Reading a nanobody interface with Cmr5

The target is the CRISPR type III-B/RAMP module-associated protein Cmr5 from Thermodesulfobacteriota, possibly a single domain of it: MPNLEQERAAYAWGCVQERDICTTDYVKLSKSAPALVMGNGLMQTLAFFKSKNKDHHNNLNLHIMNWLAQRFLGRQTTDFHQIMNFLHGKDSSVYRLATEETMELLRWIRQFAAAVNDSGE

The starting binder is a 118-residue nanobody: QVQLVEYGGGSVQAGGYLRLSCVASGSSLNWLNMGWYRQAPGKERELVASISFAGRIKYADSVKGRFTISRDNAKNTVYLQMNSLKPEDTAVYYCAARSIYDLGTLYWGQGTQVTVSS

The site on Cmr5 spans helical residues around Tyr11 and Asn66 and a loop containing Glu18 and Arg19. The nanobody meets it mainly through its three binding loops, CDR1, CDR2 and CDR3, numbered here sequentially rather than by an antibody scheme. Nothing here has been made or tested, so all structures and binding effects are predictions. Each variant carries mutations in the template, the best nanobody so far, which is initially the starting sequence.

What happens with p.Asn30Phe in CDR1 plus p.Ala54Arg and p.Gly55Gln in CDR2? Prediction: computed binding falls sharply. The template's Asn30 rests against the target's Gln70, while Ala54 and Gly55 only graze the surface. All three replacements are bulkier, so crowding is plausible, but the variant has no reliable placement to inspect.

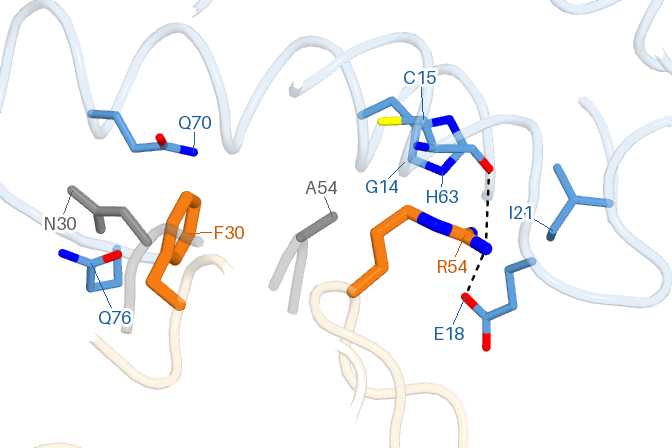
Mutations p.Ala54Arg and p.Asn30Phe with target Glu18, His63 and Gln70, showing old side chains in gray, new ones in orange and target residues in blue. Dashes in these pictures mark polar contacts in a single prediction; the text counts only contacts that most of the models share.

How does CDR2 respond to p.Phe53Ile, p.Ala54Thr and p.Arg56Gln? Prediction: computed binding goes far down, and the complex becomes uncertain. The template's Phe53 lies against target Tyr11, Gly14 and Cys15, and its Arg56 forms a salt bridge with target Glu18. Losing the flat ring or the positive charge could each be costly.

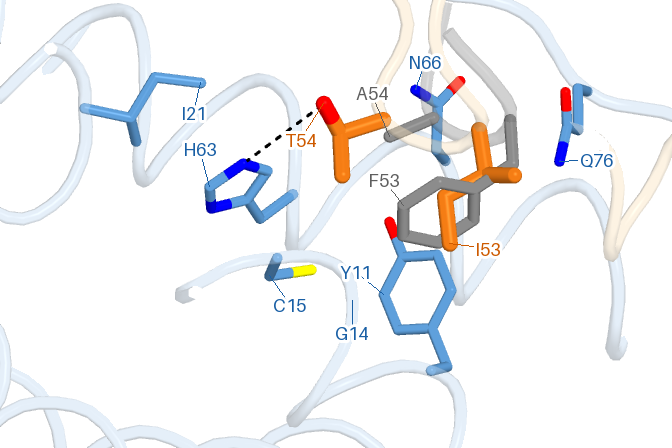
Mutations p.Phe53Ile and p.Ala54Thr with target Tyr11, Cys15 and Asn66.

What about p.Asn30Asp with p.Ile100Pro and p.Leu103Phe in CDR3? Prediction: computed binding goes down. In the template, Ile100 skims target Ala10, Tyr11 and Gly14, and Leu103 makes no lasting contact. Proline may distort the loop, though no dependable structure shows this.

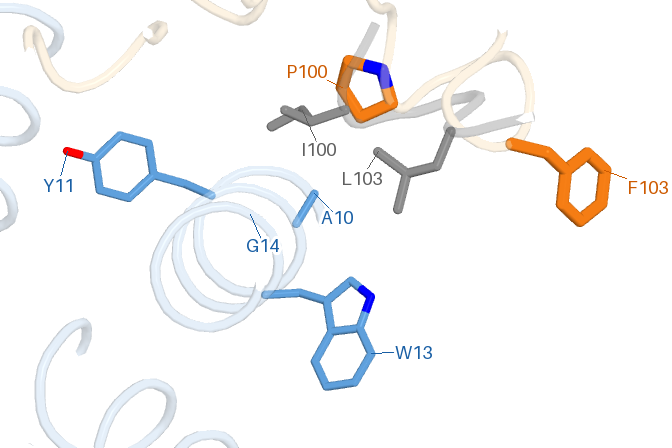
Mutations p.Ile100Pro and p.Leu103Phe, overlaid on the template's pose, with target Ala10, Tyr11 and Trp13.

Does combining p.Leu32Trp in CDR1, p.Ala54Asn and p.Tyr101Phe in CDR3 change anything? Prediction: there is a large drop in computed binding. The template's Leu32 has no stable contact with Cmr5, and its Tyr101 touches target Ala10. Two side chains grow and one loses a hydroxyl, but without a trustworthy complex their effects cannot be separated.

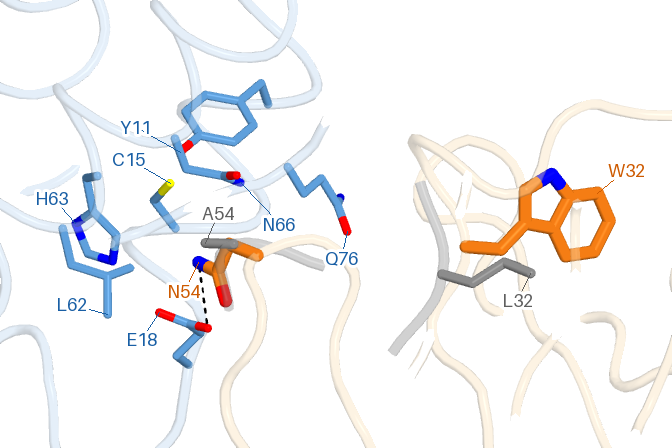
Mutations p.Ala54Asn and p.Leu32Trp with target Tyr11, His63 and Asn66.

Where do p.Ser52Asp and p.Lys58Arg in CDR2, with p.Leu103Ile, lead? Prediction: computed binding goes steeply down, leaving the placement unresolved. The template's Ser52 hydrogen-bonds to target Glu18, which an aspartate might repel. Binder position 58 also stays positive beside the target's positive Arg19.

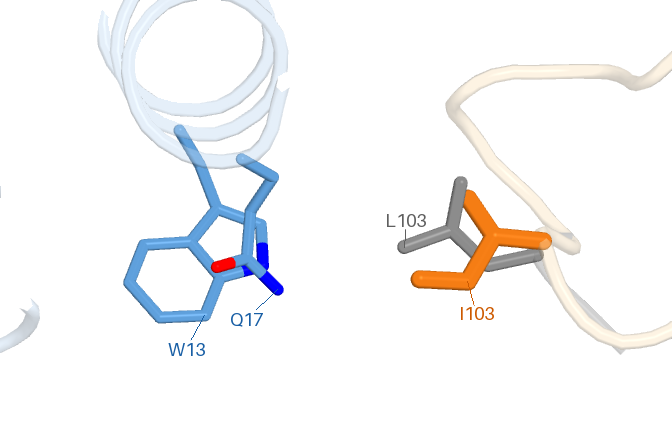
Mutation p.Leu103Ile, overlaid on the template's pose, with target Trp13 and Gln17.

What follows from p.Ser52Pro, p.Ala54Val and p.Tyr101Asp? Prediction: computed binding is much lower, with no convincing complex. Proline cannot offer serine's hydrogen bond to target Glu18, valine adds a branch, and aspartate replaces the ring beside target Ala10 with a charge. Any of these could contribute.

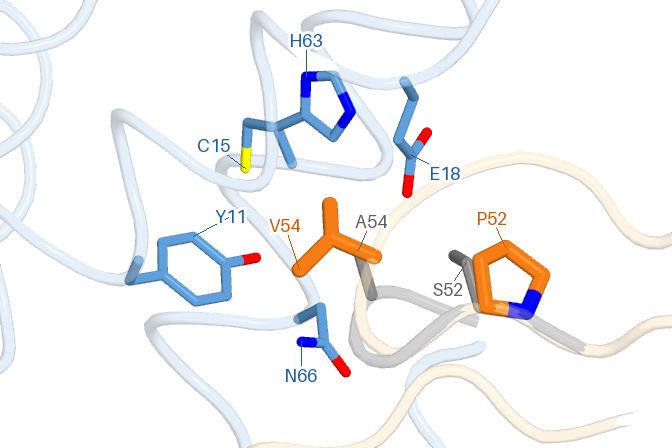
Mutations p.Ala54Val and p.Ser52Pro, overlaid on the template's pose, with target Tyr11, Glu18 and Asn66.

What does p.Ala54Leu do alone? Prediction: computed binding drops heavily. The binder's Ala54 lightly brushes target Tyr11, Glu18, Leu62, His63 and Asn66, and with leucine the nanobody no longer docks reliably. Light contact on so many sides probably signals a tight recess, which would fit the losses with arginine, threonine, asparagine and valine too.

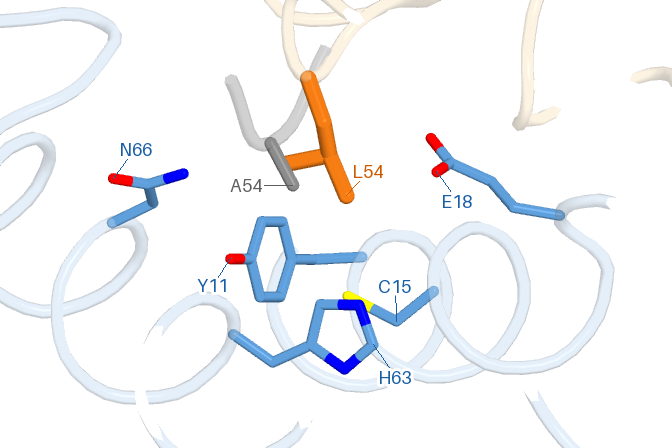
Mutation p.Ala54Leu with target Tyr11, Glu18, His63 and Asn66.

How do p.Ala54Arg, p.Tyr101Arg and p.Leu103Ile fare together? Prediction: computed binding goes down a long way, and the docking is doubtful. One arginine must fit the apparently narrow space at binder position 54, while the other puts a charge by the target's nonpolar Ala10.

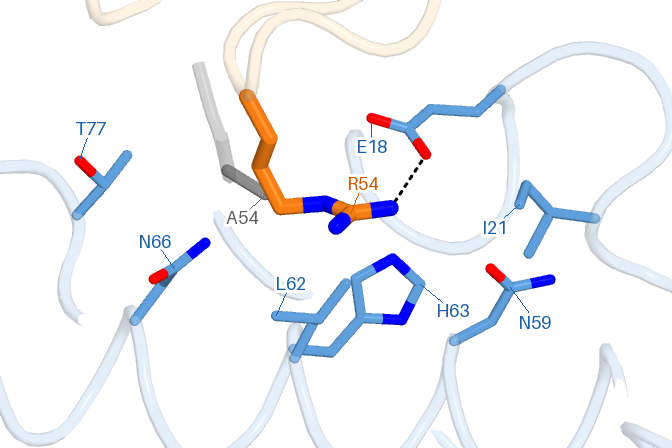
Mutation p.Ala54Arg with target Glu18, Leu62 and His63.

What is the effect of p.Phe53Ile, p.Arg56Tyr and p.Leu103Gly? Prediction: a steep fall in computed binding, without a dependable structure. Besides its salt bridge, the template's Arg56 hydrogen-bonds to the backbone of target Arg19 and leans on target Ile21 and Leu62. Tyrosine is unlikely to do all that, though the ring at binder position 53 is also gone.

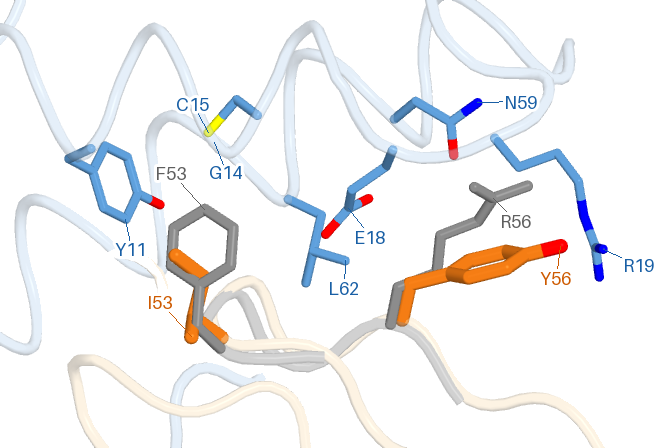
Mutations p.Phe53Ile and p.Arg56Tyr, overlaid on the template's pose, with target Tyr11, Glu18 and Arg19.

How about p.Trp31Asp in CDR1 with p.Tyr101Met and p.Leu103Lys? Prediction: computed binding declines greatly, and no clear arrangement emerges. The template's Trp31 covers target Glu7 and Tyr11. Aspartate would give up that broad surface and bring a negative charge toward the glutamate, a plausible but unisolated cause.

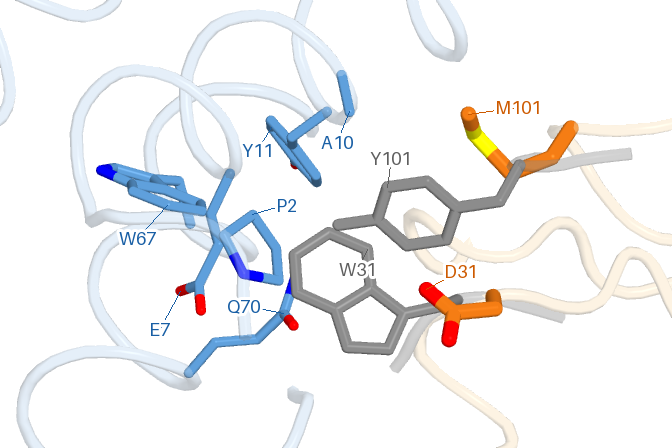
Mutations p.Trp31Asp and p.Tyr101Met with target Glu7, Ala10 and Tyr11.

What does p.Gly55Leu do by itself? Prediction: computed binding goes sharply down. The binder's Gly55 only grazes target Leu62, and the variant cannot be placed with confidence. Leucine restricts the backbone and has no side-chain hydrogen bonds to offer in return, but the contacts leave the cause open.

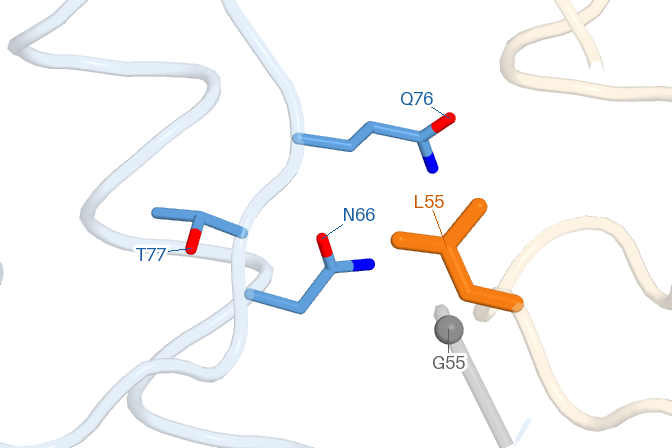
Mutation p.Gly55Leu with target Asn66, Gln76 and Thr77.

What comes of p.Ala54Asn, p.Gly55Asn and, in CDR3, p.Gly104Asp? Prediction: computed binding is far lower, and the complex is again uncertain. The template's Gly104 has no regular partner on Cmr5. Enlarging its Ala54 may be enough to explain the loss, which says little about the other mutations.

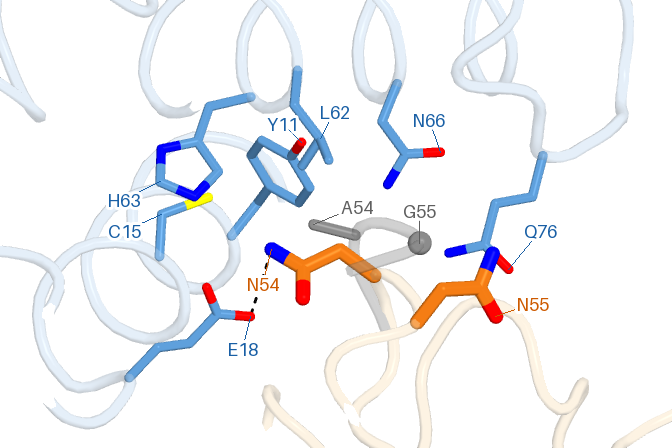
Mutations p.Ala54Asn and p.Gly55Asn with target Leu62, His63 and Asn66.

How does the nanobody take p.Phe53His, p.Gly55Arg and p.Ile100Val? Prediction: computed binding goes up. The binder's His53 keeps a ring against target Tyr11, Gly14 and Cys15, and hydrogen-bonds to the Tyr11 backbone in place of the old backbone bond to target Asn66. Its Arg55 reaches target Gln76 and Thr78, bonding to the Gln76 backbone, and its Val100 settles against target Ala10 and Gly14.

Elsewhere, the binder's Ser52 and Ala54 nestle against target Glu18 and Tyr11 respectively, and its Lys58 gains a salt bridge with target Asp20. Its framework Arg71 loses a hydrogen bond to target Asn66. The gain belongs to the three mutations together, and this variant becomes the template.

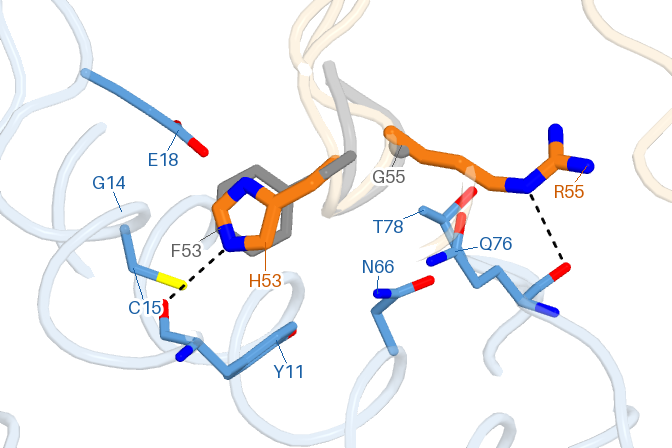
Mutations p.Phe53His and p.Gly55Arg with target Tyr11, Gln76 and Thr78.

What happens on adding p.Ser52Tyr, p.Arg55Lys and p.Tyr101Asp? Prediction: computed binding goes down sharply, with no reliable placement. Lysine keeps the charge of the binder's Arg55 but has fewer ways to hydrogen-bond. Aspartate removes a ring that now touches target Pro2 and Ala10. Either might matter, and the tyrosine's part is unknown.

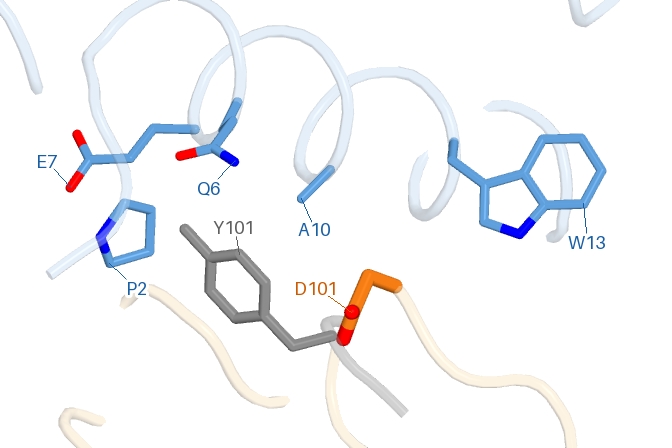
Mutation p.Tyr101Asp, overlaid on the template's pose, with target Pro2, Glu7 and Ala10.

What does p.Lys58Tyr do alone? Prediction: computed binding rises. The binder gives up its salt bridge with target Asp20, and the new ring lies against target Arg19. An exposed salt bridge is often worth little, and a neutral aromatic face probably suits the arginine better than another positive charge. This variant is the new template.

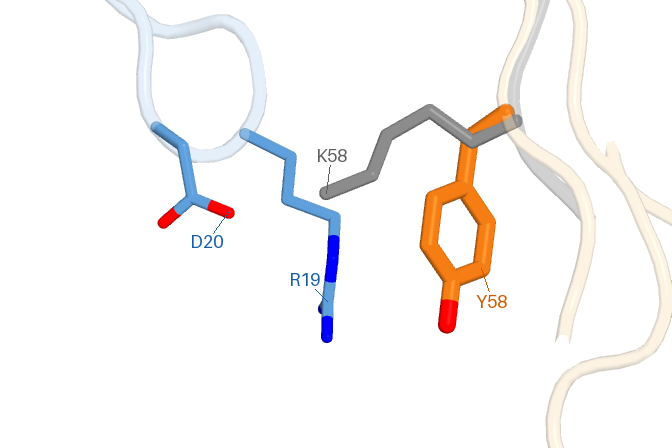
Mutation p.Lys58Tyr with target Arg19 and Asp20.

And p.His53Phe, which restores the starting residue? Prediction: computed binding falls a long way, and the docking turns unreliable. Phenylalanine cannot make histidine's hydrogen bond to the backbone of target Tyr11. It did fit in the starting nanobody, so the preference for a smaller, polar ring may depend on the surrounding mutations.

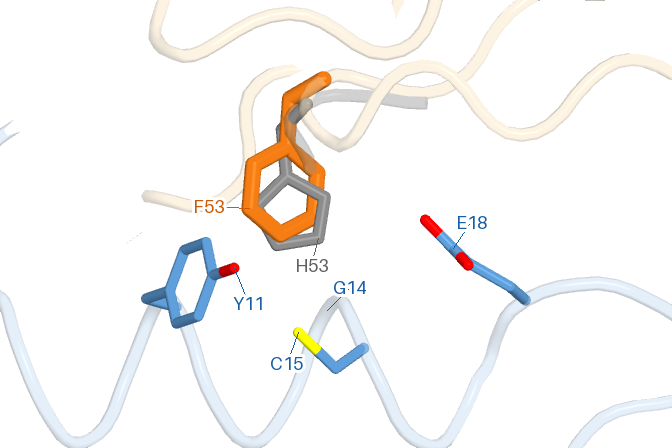
Mutation p.His53Phe with target Tyr11, Gly14 and Cys15.

What results from p.Ser52Tyr, p.Arg55Leu and p.Tyr58Phe? Prediction: computed binding goes down. The binder's Tyr52 trades serine's hydrogen bond with target Glu18 for one to the Arg19 backbone, and its Phe58 still lies against that arginine. In this template the binder's Arg55 hydrogen-bonds to target Asn66, whereas leucine merely touches Asn66, Gln76 and Thr77.

The binder's Asn30, His53 and Arg71 gain contacts with target Gln76, while its Ala54 and Arg56 lose touch with target Asn66 and Leu62 respectively. The loop may have shifted without the arginine's bond, but no mutation is isolated.

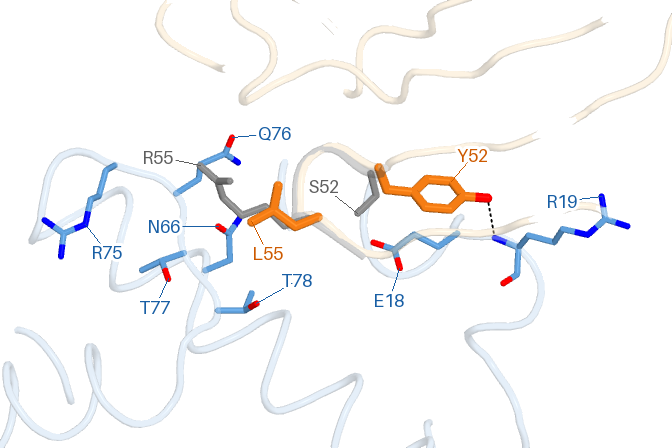
Mutations p.Arg55Leu and p.Ser52Tyr with target Glu18, Arg19, Asn66 and Gln76.

What do p.Ser52Tyr, p.Tyr101Phe and p.Gly104Asp do together? Prediction: computed binding goes up. The binder's Tyr52 again lies along target Glu18 and bonds to the Arg19 backbone. Its Phe101 meets target Pro2 and Glu7 as well as Ala10, and its Trp31 gains contact with target Trp67. Its Asp104 finds no consistent partner, so the contacts suggest no role for it. All three mutations appeared earlier in losing variants, a reminder that a combination's result is no verdict on each member. They are carried forward.

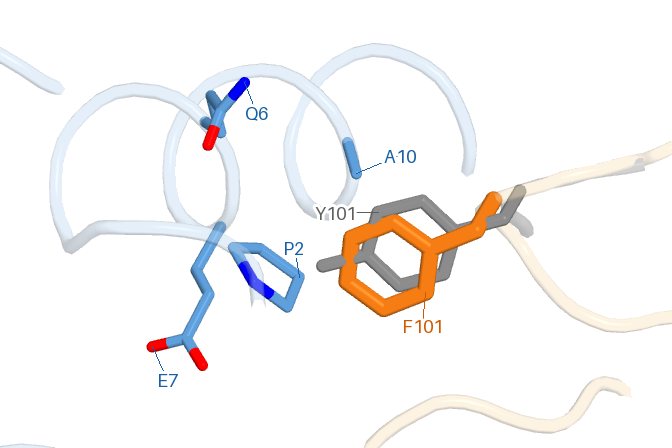
Mutation p.Tyr101Phe with target Pro2, Glu7 and Ala10.

This variant is the best overall, with a confidently modelled interface and computed binding far above the start. It carries p.Ser52Tyr, p.Phe53His, p.Gly55Arg, p.Lys58Tyr, p.Ile100Val, p.Tyr101Phe and p.Gly104Asp.

Its sequence is: QVQLVEYGGGSVQAGGYLRLSCVASGSSLNWLNMGWYRQAPGKERELVASIYHARRIYYADSVKGRFTISRDNAKNTVYLQMNSLKPEDTAVYYCAARSVFDLDTLYWGQGTQVTVSS

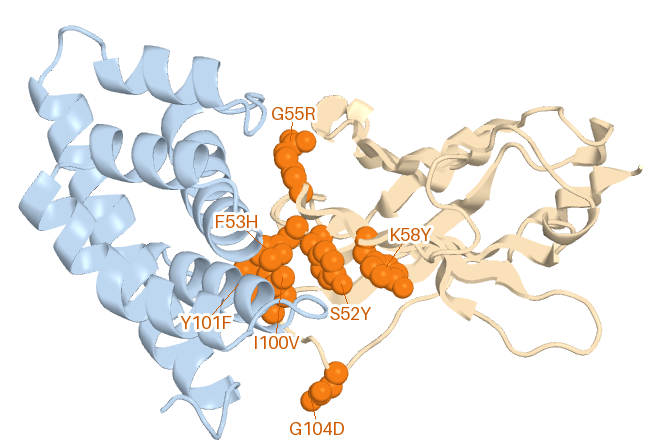
The whole final complex, with the target pale blue, the binder pale orange and side chains that differ from the start as orange spheres.

The predictions favor a binder that grips Cmr5 mainly through CDR2. Single mutations give the firmest guidance: a small alanine at binder position 54, histidine at 53 to bond with the target's Tyr11 backbone, and tyrosine at 58 against target Arg19. With less direct support, they favor arginine at 55 for target Asn66, arginine at 56 for target Glu18 and tyrosine at 52 along that same glutamate. Around this core, the binder's Trp31, Val100 and Phe101 supply nonpolar surface against the target helix bearing Glu7, Ala10 and Gly14.

The predictions argue against enlarging binder position 54, putting leucine at 55 or returning to phenylalanine at 53 in the remodelled loop. More tentatively, they discourage acidic residues at 31 and 52, a charge at 101 and any loss of Arg56.